# Side chains at the interface of a minibinder and an XRE family regulator

The target is an XRE family transcriptional regulator from Coriobacteriia, or possibly one domain of it. The binder is a three-helix minibinder of 73 residues. All structures and binding outcomes here are computed predictions, not experimental measurements.

Target sequence: MAIKDVLPRLRRERGLTQEDLAKKLFITRQAVSRWETGETAPGIDMTKLIAVTLDVPVTELLEMPEHYCQSCGMMFTAPDQHGHEADGTEVEDFCRWCYDDGAYTYETTMEDMIEDCAPRMAEAMGWTVDESASLLGAVLPTLKRWKKSR

Starting binder sequence: SLEERKKKVIELGKGYADKAVKKKGLDKELAEKELKEFEEYIKRINSDNPFLHVWAVMRLVRSLKRLIKKQNQ

A model of the two together, with the target as the first chain:
Amino acid sequence: MAIKDVLPRLRRERGLTQEDLAKKLFITRQAVSRWETGETAPGIDMTKLIAVTLDVPVTELLEMPEHYCQSCGMMFTAPDQHGHEADGTEVEDFCRWCYDDGAYTYETTMEDMIEDCAPRMAEAMGWTVDESASLLGAVLPTLKRWKKSR
Amino acid sequence: SLEERKKKVIELGKGYADKAVKKKGLDKELAEKELKEFEEYIKRINSDNPFLHVWAVMRLVRSLKRLIKKQNQ
């Protein structure tokens, strides 16, 4: 779901008007209104600030599918993208590029994965590397593969 | 827009495949096969979620690196 679809609900659940939220974010009410109508979208730094302000995981503000790879965040768009156990049993939580034949296909740390992905995300999205690394650092720890690496 | 991002991401993928062939000596047909699979995935994306686009690029890069390593053995 896009931020326009979730932000009004999250705001109202916390008893905030658009003006109240704007004040907390140090922006105009009109900026919040444009996000909620879908006319504009907040940038990544503002999206993270909204998440902190509303006390929700940043993934609540991203357009995340119901099912995505718990190692890399890949959205599943076709059935052949899932990984398998060694006996051929399909694994729902992981894509075949991260987990197959009963094991992770590559061993890495979360920090190394962020370092590898951040420049490519920055280039693809038109962001700085620091912005991309910050988003990855907010999202990857929520995934099953990385939760216990604190 | 979504279509503009898809176009940019496809151009990035073409650049990675071209570098694999020209700078690392990867067989051109292998690189083109991986690039085609990548382009087909990007075309199916219907969401502006940054992870869908970034993941596709990372998959392509990892596949090209693996093929280069295998070819050099």
């Amino acid at each position: 779901m896009a931020i326009k679809d979730v932000l009004p609900r999250l705001r109202r659940e916390r008893g905030l008007t658009q003006e109240d939220l704007a004040k907390k974010l140090f922006i105009t009410r009109q900026a919040v209104s444009r996000w909620e109508t879908g006319e504009t979208a907040p940038g990544i730094d503002m999206t993270k600030l909204i998440a902190v302000t509303l006390d929700v995981p940043v993934t609540e503000l991203l357009e995340m599918p119901e099912h995505y790879c718990q190692s890399c965040g890949m959205m599943f768009t076709a059935p052949d993208q899932h990984g398998h156990e060694a006996d051929g049993t399909e694994v729902e939580d992981f894509c075949r590029w991260c987990y197959d034949d009963g094991a992770y296909t590559y061993e890495t740390t979360m920090e190394d994965m962020i370092e590898d992905c951040a420049p490519r995300m920055a280039e693809a999205m038109g962001w700085t590397v620091d912005e991309s690394a910050s988003l990855l650092g907010a999202v990857l720890p929520t995934l099953k593969r990385w939760k216990k690496s604190r | 827009s979504l279509e503009e991002r898809k176009k940019k991401v496809i151009e990035l993928g073409k650049g990675y495949a071209d570098k694999a062939v020209k700078k690392k000596g990867l067989d051109k047909e292998l690189a083109e096969k991986e690039l085609k699979e990548f382009e087909e995935y990007i075309k199916r994306i219907n969401s502006d979620n940054p992870f869908l686009h970034v993941w596709a690029v990372m998959r392509l890069v990892r596949s090209l690196k693996r093929l280069i390593k295998k070819q050099n053995q």

The target's site combines a hydrophobic helical surface (M121, M125, L135, L136, V139) with a charged edge (D116, R120, E123) and loops bearing E63, C72 to T77, W97 and Y106. The binder lays helix 3 across this site, with helices 1 and 2 adding flanking contacts. Below, target residues are always labelled as such, and all others are the binder's.

## 1. N49L

Following N49L, the target is predicted to be bound worse than by the starting design. N49, in the loop before helix 3, hydrogen-bonds to the backbone of target E63. A leucine side chain cannot make that bond, which may be why this variant has no reliable placement.

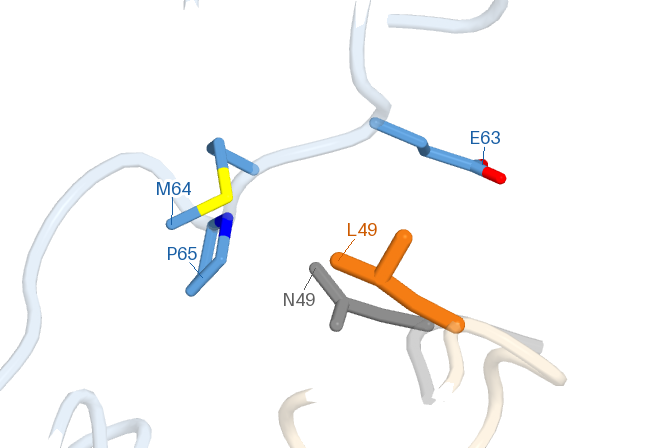
N49L, with the old side chain in gray, the new one in orange, and target E63, M64 and P65 in blue. Here and below, any dashes link polar atoms that lie close in one sampled model; the text counts only contacts that most of the models share.

## 2. R44Y and F51D

For R44Y with F51D, the prediction is that binding is down. R44 on helix 2 only grazes target T77 and Q81, whereas F51 on helix 3 sits against target M121, L135, L136 and V139. Burying a charge there is probably costly, but the new arrangement is uncertain and the two effects cannot be separated.

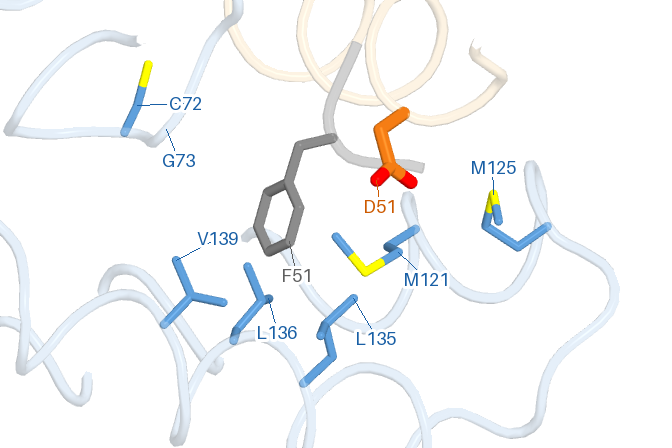
F51D beside target M121, L135, L136 and V139.

## 3. F51W and R59Y

After F51W and R59Y, predicted binding is tentatively reduced. Tryptophan may crowd the hydrophobic patch that holds F51, while tyrosine replaces a flexible helix 3 arginine lying against target W97. No trustworthy complex emerges to show which matters.

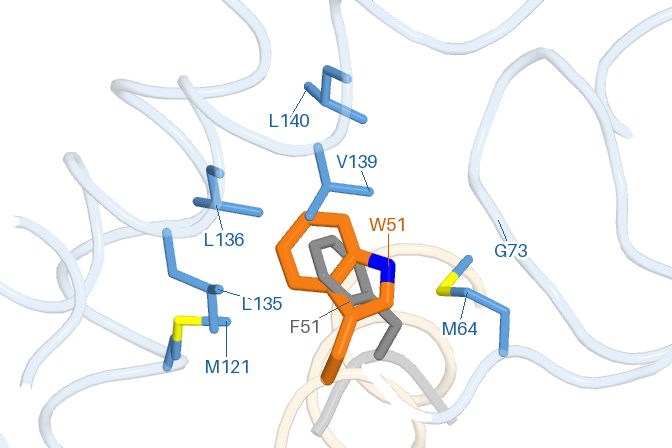
F51W among target M64, M121, L135, L136 and V139.

## 4. L52P and V61T

Under L52P and V61T, the modelled affinity moves downward. In the starting design, L52 rests on target M75 and V61 on target R120; their replacements cannot be placed with confidence. Proline lacks a backbone amide hydrogen and threonine is a modest helix former, so either could unsettle helix 3.

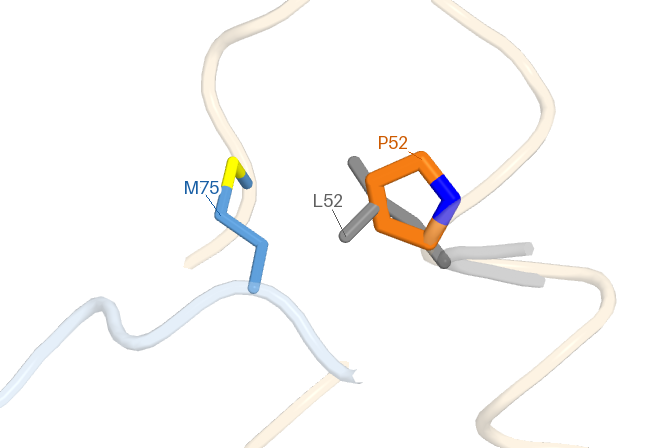
L52P next to target M75.

## 5. Y16E and R44T

Next to the starting design, the variant with Y16E and R44T is predicted to bind better. On helix 1, position 16 trades a hydrogen bond to target E123 for a salt bridge with target R120. The compact T44 settles against target T77, which arginine only brushed.

Elsewhere, Y41 gains contact with target T77, K65 no longer sits near the like charge of target R120, and K8 loses its bond to the backbone of target E123. Better charge matching and closer packing may both help. Both substitutions are carried forward in the best design so far.

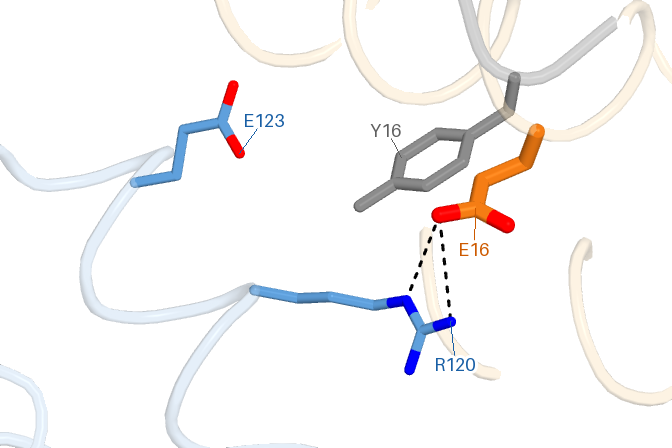
Y16E with target R120 and E123.

## 6. V54G

Computationally, the binder carrying V54G binds comparably to the best design so far. V54 on helix 3 contacts target R120 and M121, while glycine merely skims target M121 and M125. Gains elsewhere, including a hydrogen bond from T44 to target T77, may offset the lost packing. The variant is set aside.

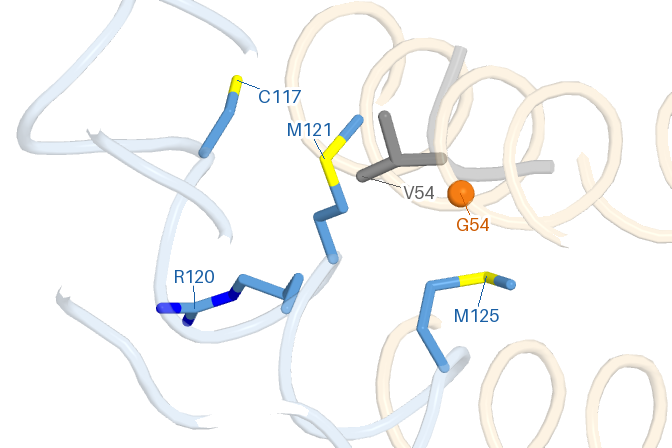
V54G near target R120, M121 and M125.

## 7. R5K and F51I

Following R5K and F51I, the target is expected to be bound about as well as by the best design so far. R5 on helix 1 leans on target M125, but lysine finds no lasting partner. I51 keeps target L135 and gains target W127, giving up target M121, L136 and V139. A smaller hydrophobic residue seems tolerable here, though the pair is not kept.

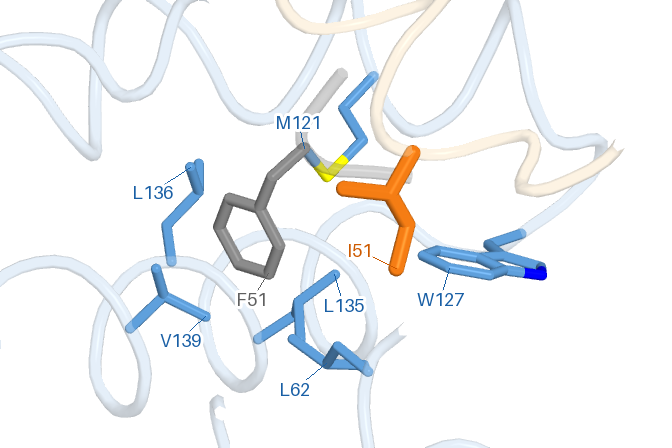
F51I with target M121, W127, L135, L136 and V139.

## 8. R5F and L12H

For R5F with L12H, the computed call is that binding is sharply down. Both alter helix 1, where R5 meets target M125 and L12 covers target E123 and A124. Polar histidine may suit that close fit less well than leucine, but without a dependable structure the cause stays open.

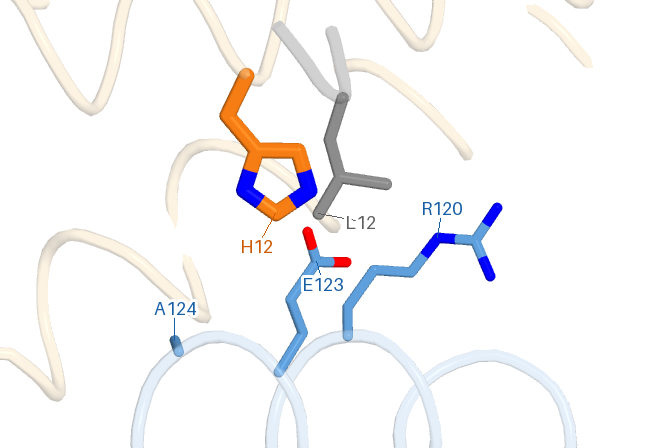
L12H beside target R120, E123 and A124.

## 9. E16R

After E16R, modelled binding is tentatively reduced. The salt bridge from E16 to target R120 becomes impossible, and the binder has no clear position on the target. Placing a positive charge opposite another is the likely problem, consistent with an acidic residue suiting this spot.

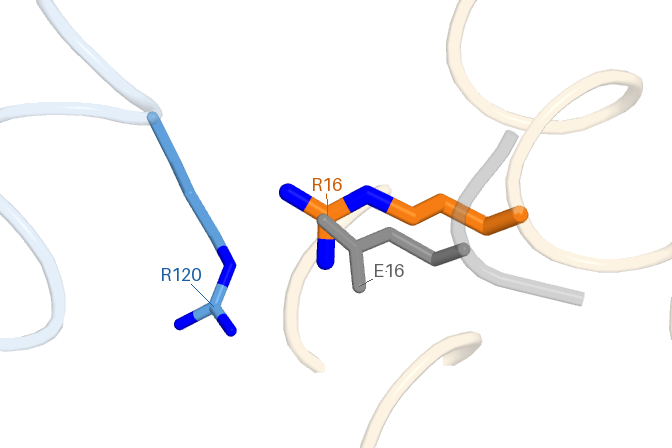
E16R with target R120.

## 10. R5M and R59Y

Under R5M and R59Y, predicted affinity moves steeply downward. In the best design so far, R5 touches target M125 and R59 lies against target M74 and W97; the variant's own contacts are unresolved. R59Y has now appeared in two losing pairs, which casts suspicion on it without isolating it.

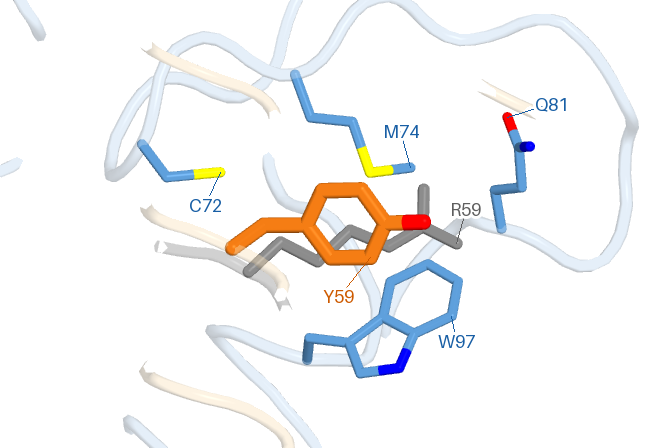
R59Y near target C72, M74, Q81 and W97.

## 11. F51I and V54G

Next to the best design so far, the variant with F51I and V54G is predicted to bind better. The binder shifts on the target. I51 meets target M125, W127 and L135, releasing the rest of phenylalanine's patch, while G54 only lightly touches the surface. V9 reaches target A124 and E37 hydrogen-bonds to target W97, although S47 loses its bond to target E63.

Neither substitution brought a gain in its earlier setting. Trimming both side chains, a helical turn apart, may let helix 3 settle differently. Both are carried forward.

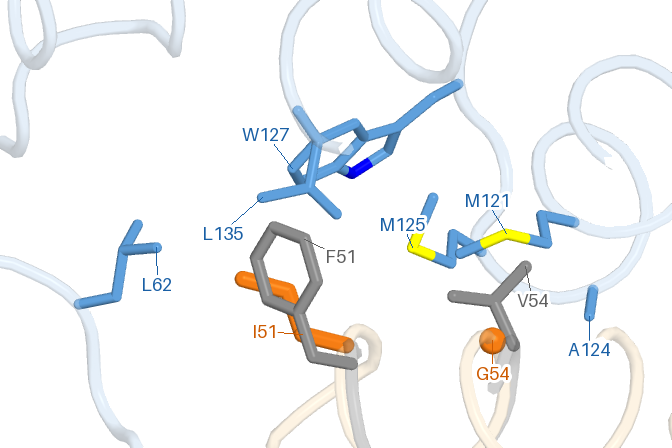
F51I and V54G, with the old binder laid onto the new pose, near target M121, A124, M125, W127 and L135.

## 12. G54L and R66Y

Computationally, the binder carrying G54L and R66Y binds far less favorably than the best design so far. Unlike glycine, L54 presses against target M121, M125, W127 and L135. Position 66, late in helix 3, leaves target T105 and Y106 for target W97. Meanwhile V9 loses target A124, and E37 loses its bonds to target R96 and W97. Added bulk at either position may gain local contact at the expense of the flanking helices.

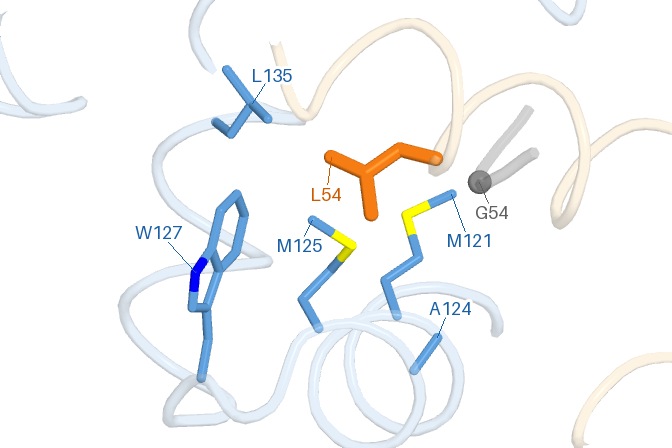
G54L among target M121, M125, W127 and L135.

## 13. I45A and R62A

Following I45A and R62A, the target is predicted to be bound far worse than by the best design so far. Loop position 45 hardly reaches target M75 before or after. R62 on helix 3, however, stretches across target Y106, T108, M113 and C117, and alanine keeps only a glancing contact with target Y106. That loss is the likelier cause, although I45A could also affect the binder's fold.

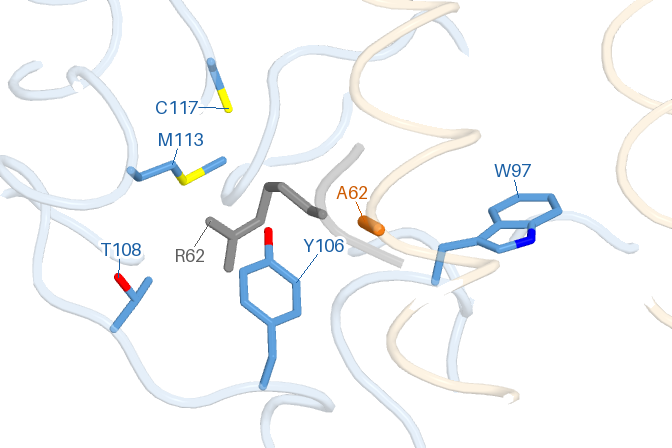
R62A with target Y106, T108, M113 and C117.

## 14. L12Y and W55Q

For L12Y with W55Q, the prediction is that binding is down. Y12 keeps target E123 but loses target A124. W55 on helix 3 spans target M64, C72, G73, M74, M121, L136 and V139, whereas glutamine holds only target C72, hydrogen-bonding to its backbone. Nonpolar contact shrinks at both positions, so either could contribute.

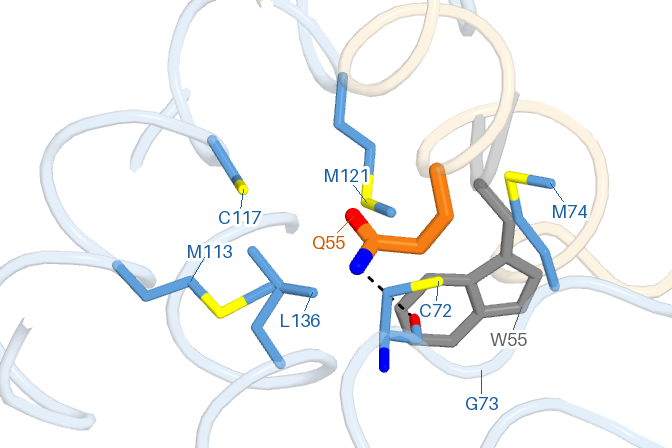
W55Q near target C72, G73, M74, M121 and L136.

## 15. P50W and R66V

After P50W and R66V, predicted binding appears greatly reduced. At the start of helix 3, W50 adds target W127 to proline's contact with target M125. V66 keeps target Y106 but loses target T105, and the bond from E37 to target W97 disappears. These modest contact changes do not readily explain so large a drop.

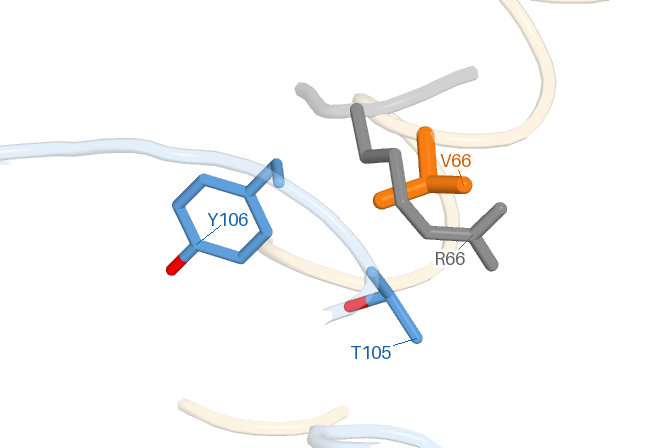
R66V beside target T105 and Y106.

## 16. L12Y

Under L12Y alone, computed affinity moves far downward. Leucine fits against target E123 and A124, while the tyrosine variant yields no convincing complex. Every variant with a ring at position 12 has fared poorly, suggesting that this spot suits an aliphatic side chain. Since L12Y does less harm when paired with W55Q, the loss in variant 14 cannot simply be blamed on glutamine.

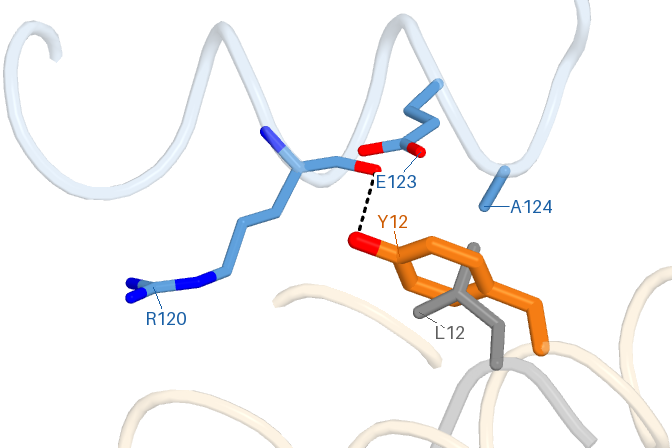
L12Y with target R120, E123 and A124.

## 17. W55M

Next to the best design so far, the W55M variant is predicted to bind far better. Methionine retains target G73, L136 and V139 and gives up tryptophan's other partners. Around it, I45 now rests on target M75 and P50 on target W127, while I51 exchanges target M125 and W127 for target L62.

A slimmer, flexible hydrophobic side chain plausibly fits this space with less strain and lets its neighbors settle. W55M is carried forward.

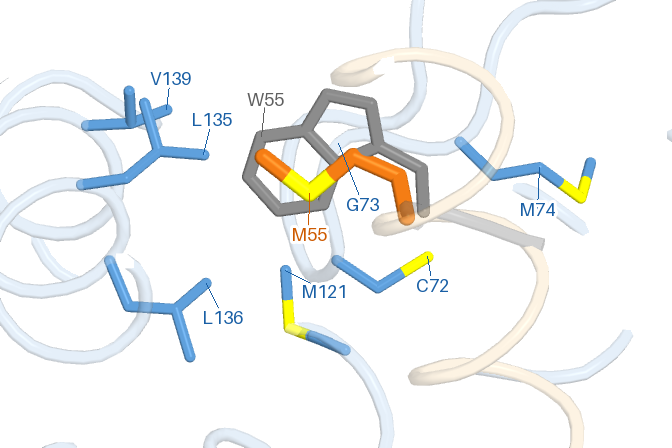
W55M among target C72, G73, M74, L136 and V139.

## 18. V61E

Computationally, the binder carrying V61E binds comparably to the best design so far. Valine touches target C117 and R120; glutamate lies along the latter without forming a salt bridge. K65 also loses its packing against target D116. Proximity to an opposite charge apparently does not guarantee a gain, and V61 stays.

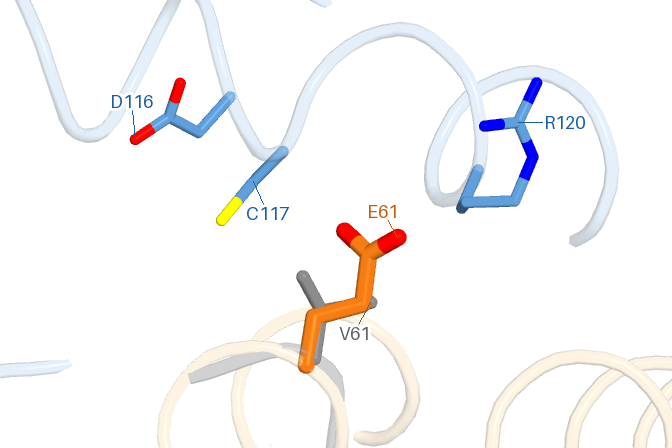
V61E near target D116, C117 and R120.

## 19. T44R and I51L

Following T44R and I51L, the target is expected to be bound worse than by the best design so far. R44 preserves the hydrogen bond to target T77 but not threonine's packing. Where I51 sits against target L62 and L135, leucine only brushes target L62 and M64. A looser fit at either position could explain the decline, and neither substitution is kept.

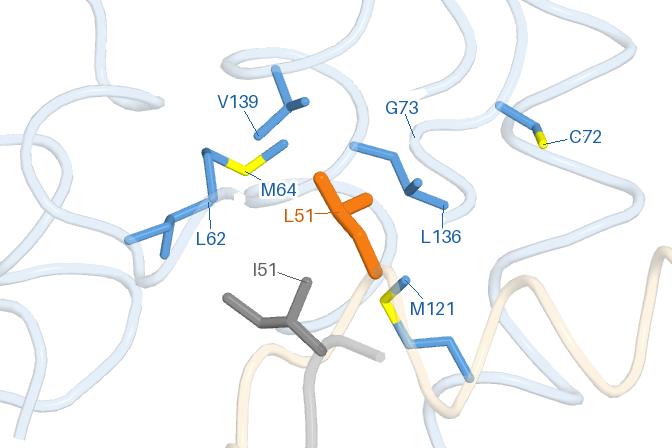
I51L with target L62, M64, M121 and L136.

## The best design overall

Variant 17 is the best overall, carrying Y16E, R44T, F51I, V54G and W55M. It is predicted to bind far better than the starting design, and its interface is modelled with confidence.

Final binder sequence: SLEERKKKVIELGKGEADKAVKKKGLDKELAEKELKEFEEYIKTINSDNPILHGMAVMRLVRSLKRLIKKQNQ

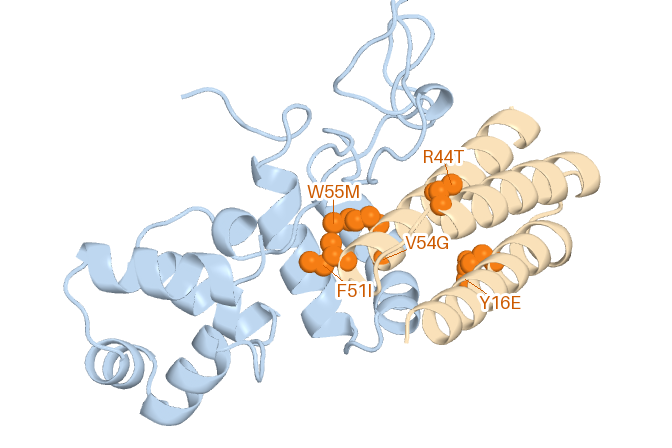
The final complex, with the target in pale blue, the binder in pale orange, and side chains that differ from the start as orange spheres.

## What this target wants from a binder

The predictions favor a helix 3 that meets the target's hydrophobic surface without excess bulk. Methionine at 55 has the clearest individual support, while isoleucine at 51 and glycine at 54 help as a pair. P50, L52 and M58 extend this nonpolar face. The long arginines at 59, 62 and 66 reach the target loops around W97 and Y106 and seem worth keeping, though each is changed only alongside another substitution. Position 61 accepts valine or glutamate.

On the flanks, the predictions favor leucine at 12 against target E123 and A124, glutamate at 16 opposite target R120, and asparagine at 49 bonding to the backbone of target E63. The favored design also places a compact threonine at 44 on target T77, and E37 beside target R96 and W97.

Single substitutions argue against tyrosine at 12, arginine at 16 and leucine at 49. Paired substitutions warn, less directly, against aspartate, tryptophan or leucine at 51, proline at 52, bulk at 50 or 54, and shortening R62. Here, how well the whole interface fits appears to matter more than how much any one side chain touches.